# Designing a minibinder against RPABC3

The starting design is a 92-residue minibinder modelled against Heterotrichida RPABC3, a subunit shared by RNA polymerases I, II and III. All structures and binding effects here are computed; none were measured.

Target sequence: MGEASGSAVLLEDTFRVSSVDREGKIFQRVSRIEGSSQLYEVQITLDVHSELYPIEVGQYHSLLLASSLSLDGTENKGSYNIHENQSNTLLSKYSYCMYGKIFKHAMDRNLLVVHISFGGLLMTITGQPAELAQLEPDSLVYLLLRKLY

Starting design: MVERIFKKFFDANEEIKDDLESELTPEARELFAGLPAVINDGGKLRVALVLSPNEKPKEFDLADIPDTDEAIDEFIDYLIGEVYKFHRRLLQ

Folding the sequences together gives this model.
Amino acid sequence: MGEASGSAVLLEDTFRVSSVDREGKIFQRVSRIEGSSQLYEVQITLDVHSELYPIEVGQYHSLLLASSLSLDGTENKGSYNIHENQSNTLLSKYSYCMYGKIFKHAMDRNLLVVHISFGGLLMTITGQPAELAQLEPDSLVYLLLRKLY
Amino acid sequence: MVERIFKKFFDANEEIKDDLESELTPEARELFAGLPAVINDGGKLRVALVLSPNEKPKEFDLADIPDTDEAIDEFIDYLIGEVYKFHRRLLQ
């Protein structure tokens, strides 16, 4: 489900949840999930607040990493609010949004592991460097999620 | 408005972590720093302040917040006050 356009989109894909709290539930209201994408052949781990965004093994979710919530990618230039920004943003297409920082790249053999922190909730994305090239270290990103089925 | 909330909270929260660094255990610093999450429920936007992976978030309806810098700054100040209050309770 690739709906976002322009240069604000850094990664857009669908992933299937393969595990929720594989090593046991460590936190009462946060779950660590794992999943895989079919489109970019990436593996994802993600901490998500399970009460705010309920998630179960076997479900498919749309995932977007973006540098801006603008629908047309005009981040930082759109300072006027003619039409209530909430209805004219990428968030209108998703259910859950967090904001964080890409703080580290690592290599696992020939795969790139991108590490992101959303205020302490962690995400990793492992895949081919070319597919993850737009996820630059030290940049800030929005994570948007929506359950598909 | 949502982008301003995220960015202003992010910046202010980084200052809180610096202020509290010597008072937090290393484990507490690694586990959680606090964040807003934004939920879209059928077009109705809410901010959920997540202070702990073990406590219920505090939720706010974005329709109740005027889209002005002054109102957003006041909202951020309130959220940051909740973060400070939460961390102070943990240290005592």

The binder's helix 1 lies across target L69, Y99 and Y142. Its strand 1 pairs with a target strand, binder V38 and N40 making backbone hydrogen bonds to target C97 and S95. A binder loop carrying P53 and N54 meets the target around F27 to V30. This design is the first lead, and each variant is made from, and compared with, the current lead.

## Helix 1 and the loops

Q: What verdict would you give D19E, N54D and A71S for binding the target?

A: Neutral; predicted binding is flat. Binder positions 19 and 71, in helices 1 and 3, make no lasting target contact. In the loop, D54 keeps the asparagine's hydrogen bonds to target Q28 and R29 and also rests against Q28, while binder F10 leaves target K101. The lead stays.

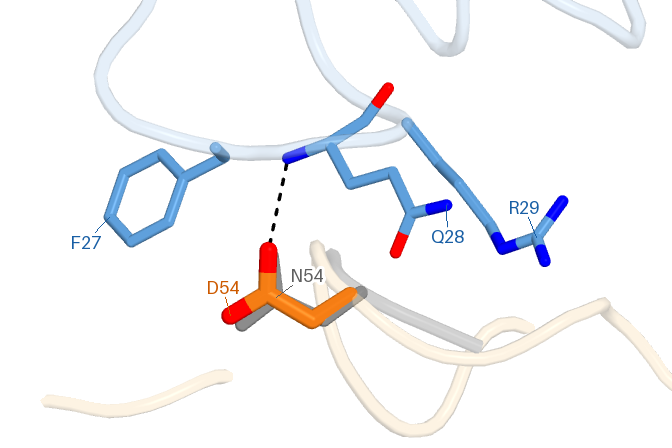
N54D beside target F27, Q28 and R29, with the old side chain gray, the new one orange and target residues blue. Only one of the repeated predictions is pictured each time, with dashes for its possible hydrogen bonds; a bond that most other predictions lack is treated as absent in the text.

Q: With E3Q, K7E and K56E, would you expect a stronger or weaker binder?

A: Neither; the prediction is comparable to before. Binder Q3 still hydrogen-bonds to the backbone of target L69 but no longer to Y142, which bonds to binder E7 instead. Binder E56 settles against target R29, which the lysine only grazed. These exchanges may balance out, and none is kept.

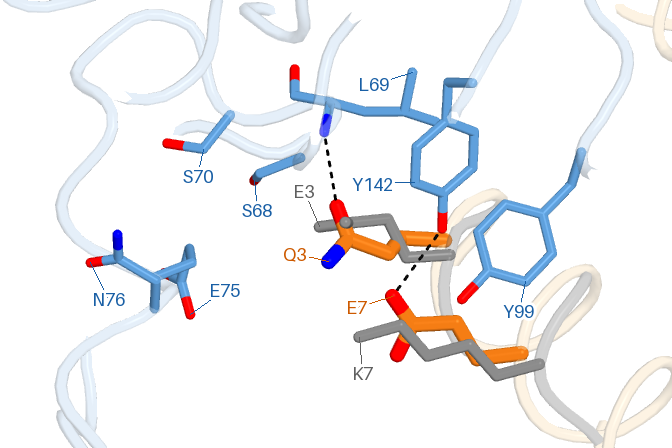
E3Q and K7E near target L69, Y99 and Y142.

Q: Could P66E boost predicted affinity for the target?

A: No, computed binding stays level, and the lead is unchanged. Neither proline nor glutamate steadily touches the target from this loop position, which probably explains the indifference.

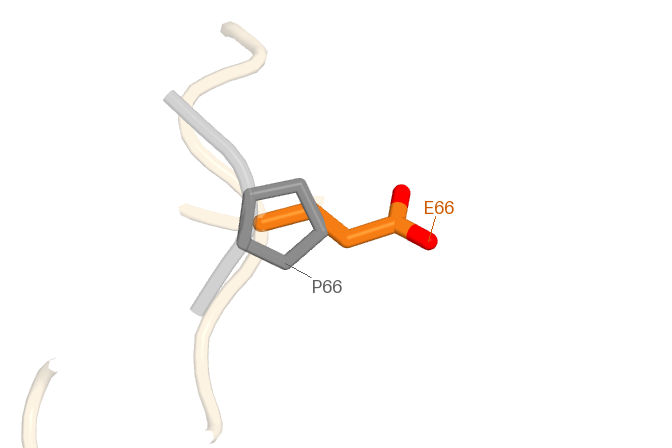
P66E, with no target residue near enough to draw.

Q: In the model, do E3Y, F32H and L45R tighten or loosen the complex?

A: They loosen the modelled complex greatly and are dropped. Binder Y3 lies against target N76, abandoning the glutamate's hydrogen bonds to L69 and Y142. In a binder loop, H32 loses the phenylalanine's contact with target L121, and in strand 2, R45 keeps target L91 but not Q86. A bulky ring may fit poorly at position 3, though no mutation can be blamed alone.

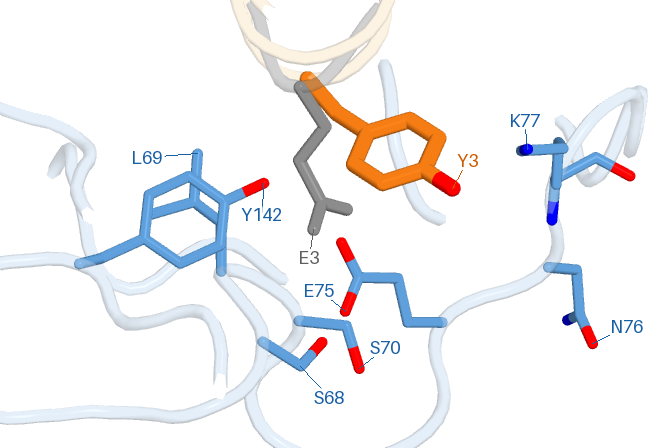
E3Y near target L69, N76 and Y142.

## The strands and their surroundings

Q: What's the likely effect of M1L, I39L and D67L?

A: A predicted loss in binding, so the lead stays. In strand 1, binder L39 keeps target L52 and adds Y96. Binder L67 reaches target Y80 from a loop, while position 1 loses a faint touch on target Q86. The contacts do not explain this loss; touching more of the target is no guarantee of a gain.

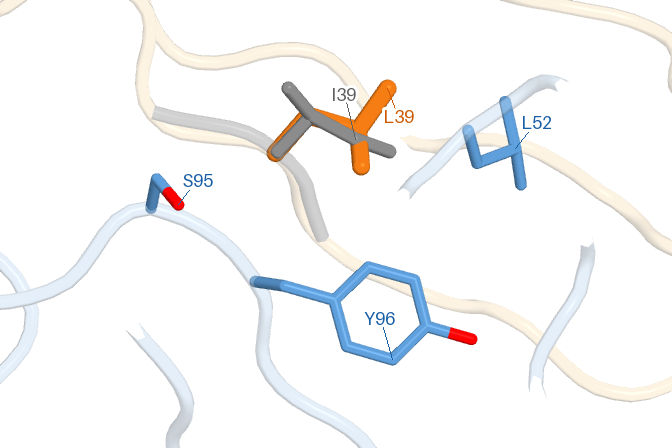
I39L beside target L52, S95 and Y96.

Q: True or false: the variant with F6I, F10W and N40Y is predicted to bind less tightly than the current lead.

A: True, it binds less tightly in the model and is set aside. In helix 1, the smaller I6 loses target C97 and M98, while binder W10 adds target G100. Binder Y40 keeps its strand pairing with target S95 and leans on L91 and S92, but loses the asparagine's hydrogen bonds to the L91 and Y94 backbone. A tyrosine ring cannot bond as a compact amide does, so that loss, or the thinner packing at position 6, may be responsible.

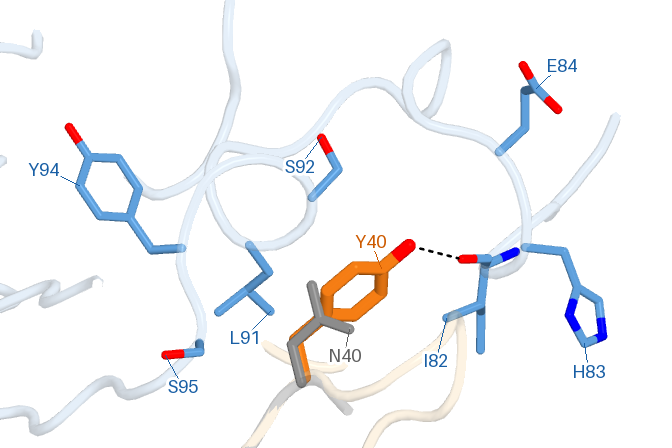
N40Y among target L91, S92, Y94 and S95.

Q: What verdict would you give L45K?

A: Neutral; computed binding is flat, and the mutation is not kept. This strand 2 residue loses target Q86 but still touches L91, plausibly through lysine's hydrocarbon stem. Binder F10 and F32 also part from target K101 and L121, respectively, at no evident cost.

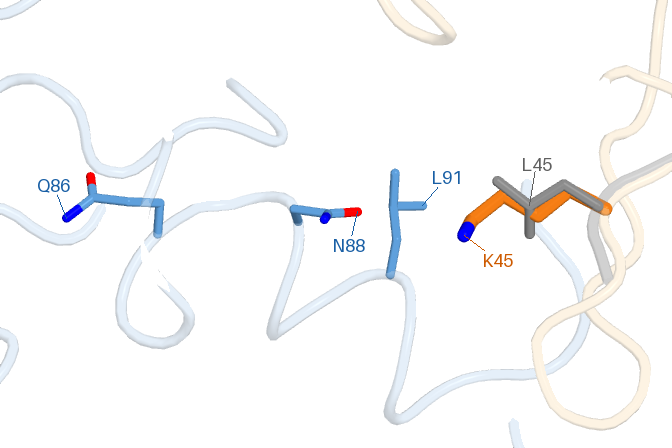
L45K near target Q86, N88 and L91.

Q: If A37I were made, would you expect a stronger or weaker binder?

A: Stronger, by prediction. In strand 1, alanine touches only target Y96, whereas isoleucine reaches H49, L52, Y96 and M98. Nearby, binder I39 gains target Y96 too. The branched side chain probably fills a largely hydrophobic hollow that a methyl group leaves open. This variant becomes the current lead.

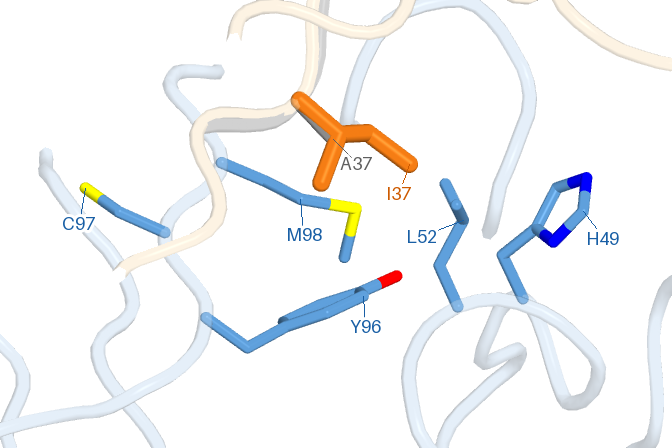
A37I among target H49, L52, Y96 and M98.

## The loop at target R29, helix 1 and strand 1

Q: Could N54D on its own boost the current lead's predicted affinity?

A: No, modelled binding stays level, so the lead keeps asparagine. Aspartate preserves the contact with target F27 and the hydrogen bonds to Q28 and R29, adding some packing against Q28. These similarly sized residues appear interchangeable here.

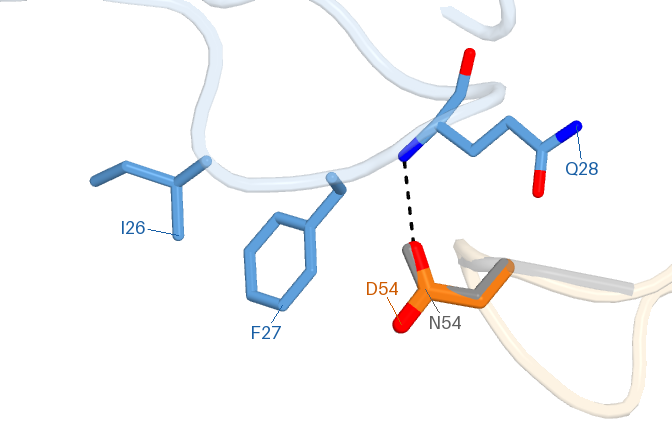
N54D beside target I26, F27 and Q28.

Q: In the model, do E3W, F6G and I37W tighten or loosen the complex?

A: They loosen the predicted complex severely and are discarded. The binder can no longer be placed reliably, so its new contacts are unknown. Glycine removes the ring that lay on target L69, C97, M98, Y99 and Y142 and may destabilize helix 1, while the tryptophans may be too large for their sites. Any of these could contribute.

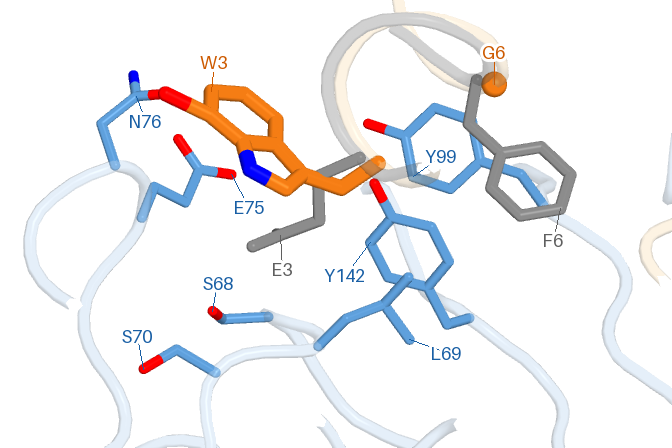
E3W and F6G with target L69, Y99 and Y142.

Q: What's the likely effect of E3D, R4S and N54K?

A: No real change is predicted, and the lead stands. The shorter binder D3 retains a hydrogen bond to target Y142 but loses S68 and L69. Binder position 4 has no stable contact either way, and K54 keeps only its backbone bond to target R29. The lost side-chain contacts at positions 3 and 54 therefore seem dispensable.

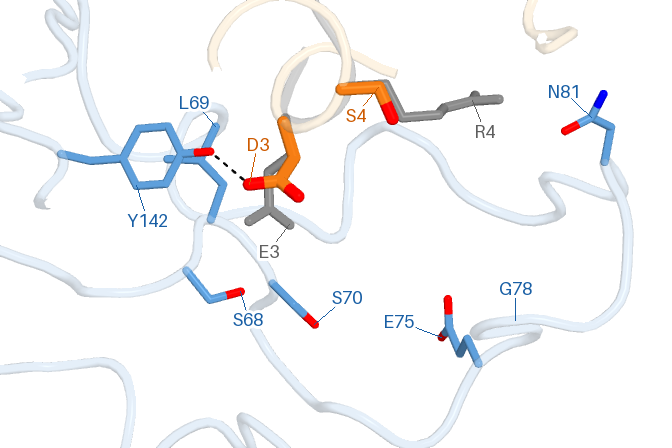
E3D and R4S near target S68, L69 and Y142.

Q: True or false: the variant with G34P, P53K and N54D is predicted to bind less tightly than the current lead.

A: False; it binds more tightly in the model. Binder P34 just brushes target G119. Binder K53 keeps the proline's contacts with target F27, V30 and the R29 backbone, and binder D54 again adds packing against target Q28. Elsewhere, binder E30 and L31 in helix 2 now meet target F27, and binder F10 regains target K101.

Since N54D alone is neutral, the gain probably involves G34P or P53K, perhaps by changing where the loops are rigid. All three mutations join A37I in the current lead.

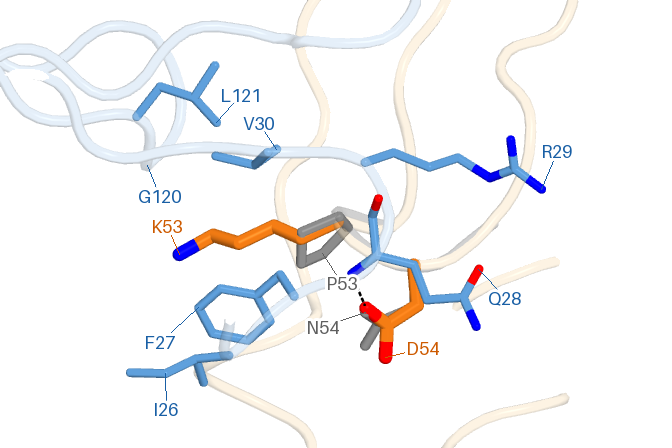
P53K and N54D beside target F27, Q28, R29 and V30.

## Strand 1 and the neighbouring loops

Q: What verdict would you give P34L, V38S and K53L?

A: Very unfavourable; predicted binding falls sharply, and the lead stays. Binder S38 still pairs with target C97, but the small polar side chain loses valine's packing against target L91. Binder L53 keeps target F27 and V30 yet loses the backbone bond to R29, while binder L34 gains one to target G119. The lost packing and the loosened loop are both plausible causes, and this variant cannot separate them.

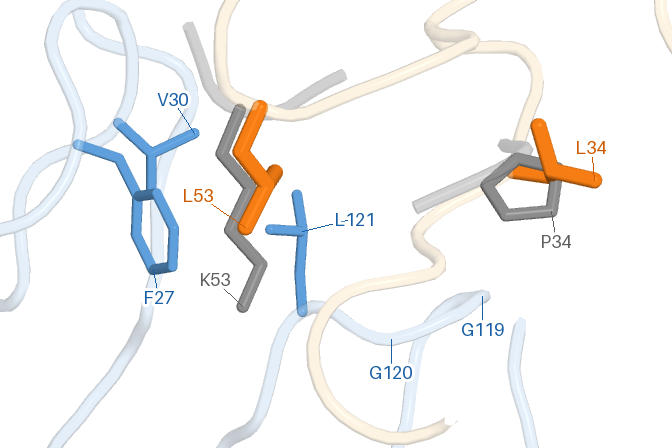
K53L and P34L with target F27, V30 and G119.

Q: If E55M were made, would you expect a stronger or weaker binder?

A: Neither; computed binding is comparable, and the lead keeps glutamate. This loop residue hydrogen-bonds to target R29 through its own backbone, which methionine supplies equally well.

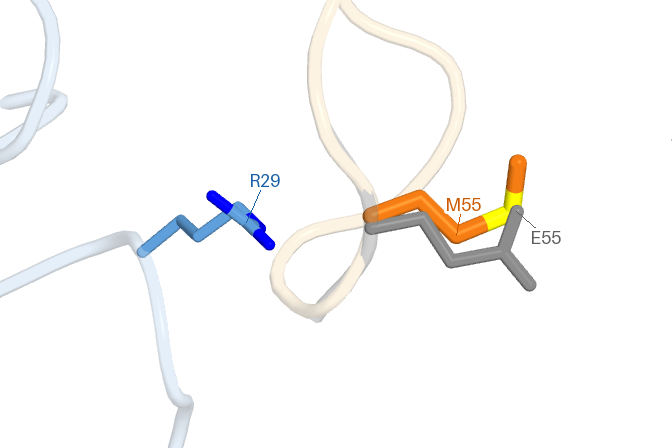
E55M beside target R29.

Q: Could I37F boost predicted affinity for the target?

A: No, it greatly reduces modelled binding and is not kept. Phenylalanine touches target H49, L52, Y96 and M98, as isoleucine does, and extends to L121. However, binder L35 loses target M98, and binder D54 no longer packs against target Q28. The ring probably overfills the hollow and displaces its neighbours: alanine seems too small here, and aromatics too large.

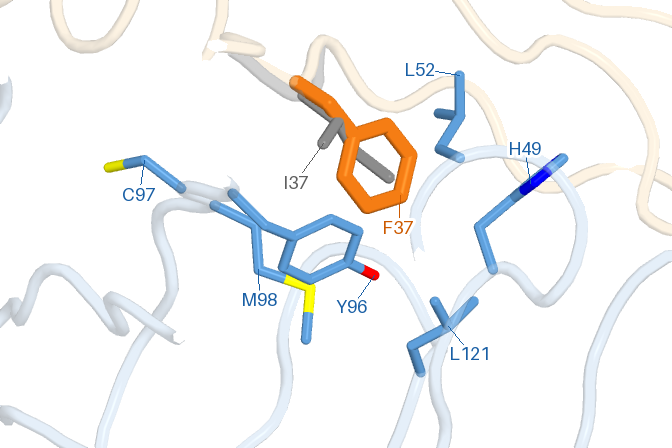
I37F among target H49, L52, Y96, M98 and L121.

## The whole interface

The best design carries G34P, A37I, P53K and N54D. It is predicted to bind far better than the start, and its interface is modelled with confidence.

Final design: MVERIFKKFFDANEEIKDDLESELTPEARELFAPLPIVINDGGKLRVALVLSKDEKPKEFDLADIPDTDEAIDEFIDYLIGEVYKFHRRLLQ

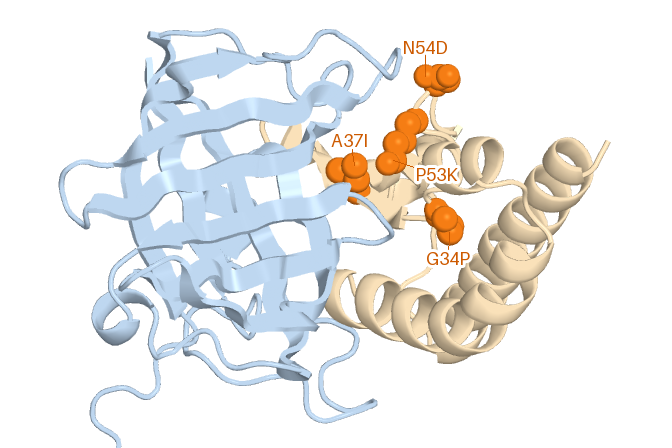
The final complex, with the target pale blue, the binder pale orange and side chains that differ from the start as orange spheres.

The predictions favor a binder strand that pairs with target S95 and C97 and presents medium-sized hydrophobic side chains at positions 35, 37, 38 and 39. The clearest preference is isoleucine at 37, facing target H49, L52, Y96 and M98. They also favor keeping binder V38 against target L91, the amide of binder N40 for bonding to the target backbone, and the ring of binder F6 over target M98 and Y99, although that evidence comes from combined mutations.

Around target F27 to V30, the predictions favor preserved backbone bonds to R29, with binder P34, K53 and D54 taken together. Binder positions 45, 54, 55 and 66 tolerate some change, and position 3 accepts glutamate, glutamine or aspartate near target Y142.

Above all, the predictions favor avoiding an aromatic ring at binder position 37. Less certainly, because these mutations come in groups, they count against large rings at 3 and 40, smaller residues at 6, serine at 38 and leucine at 39 or 53.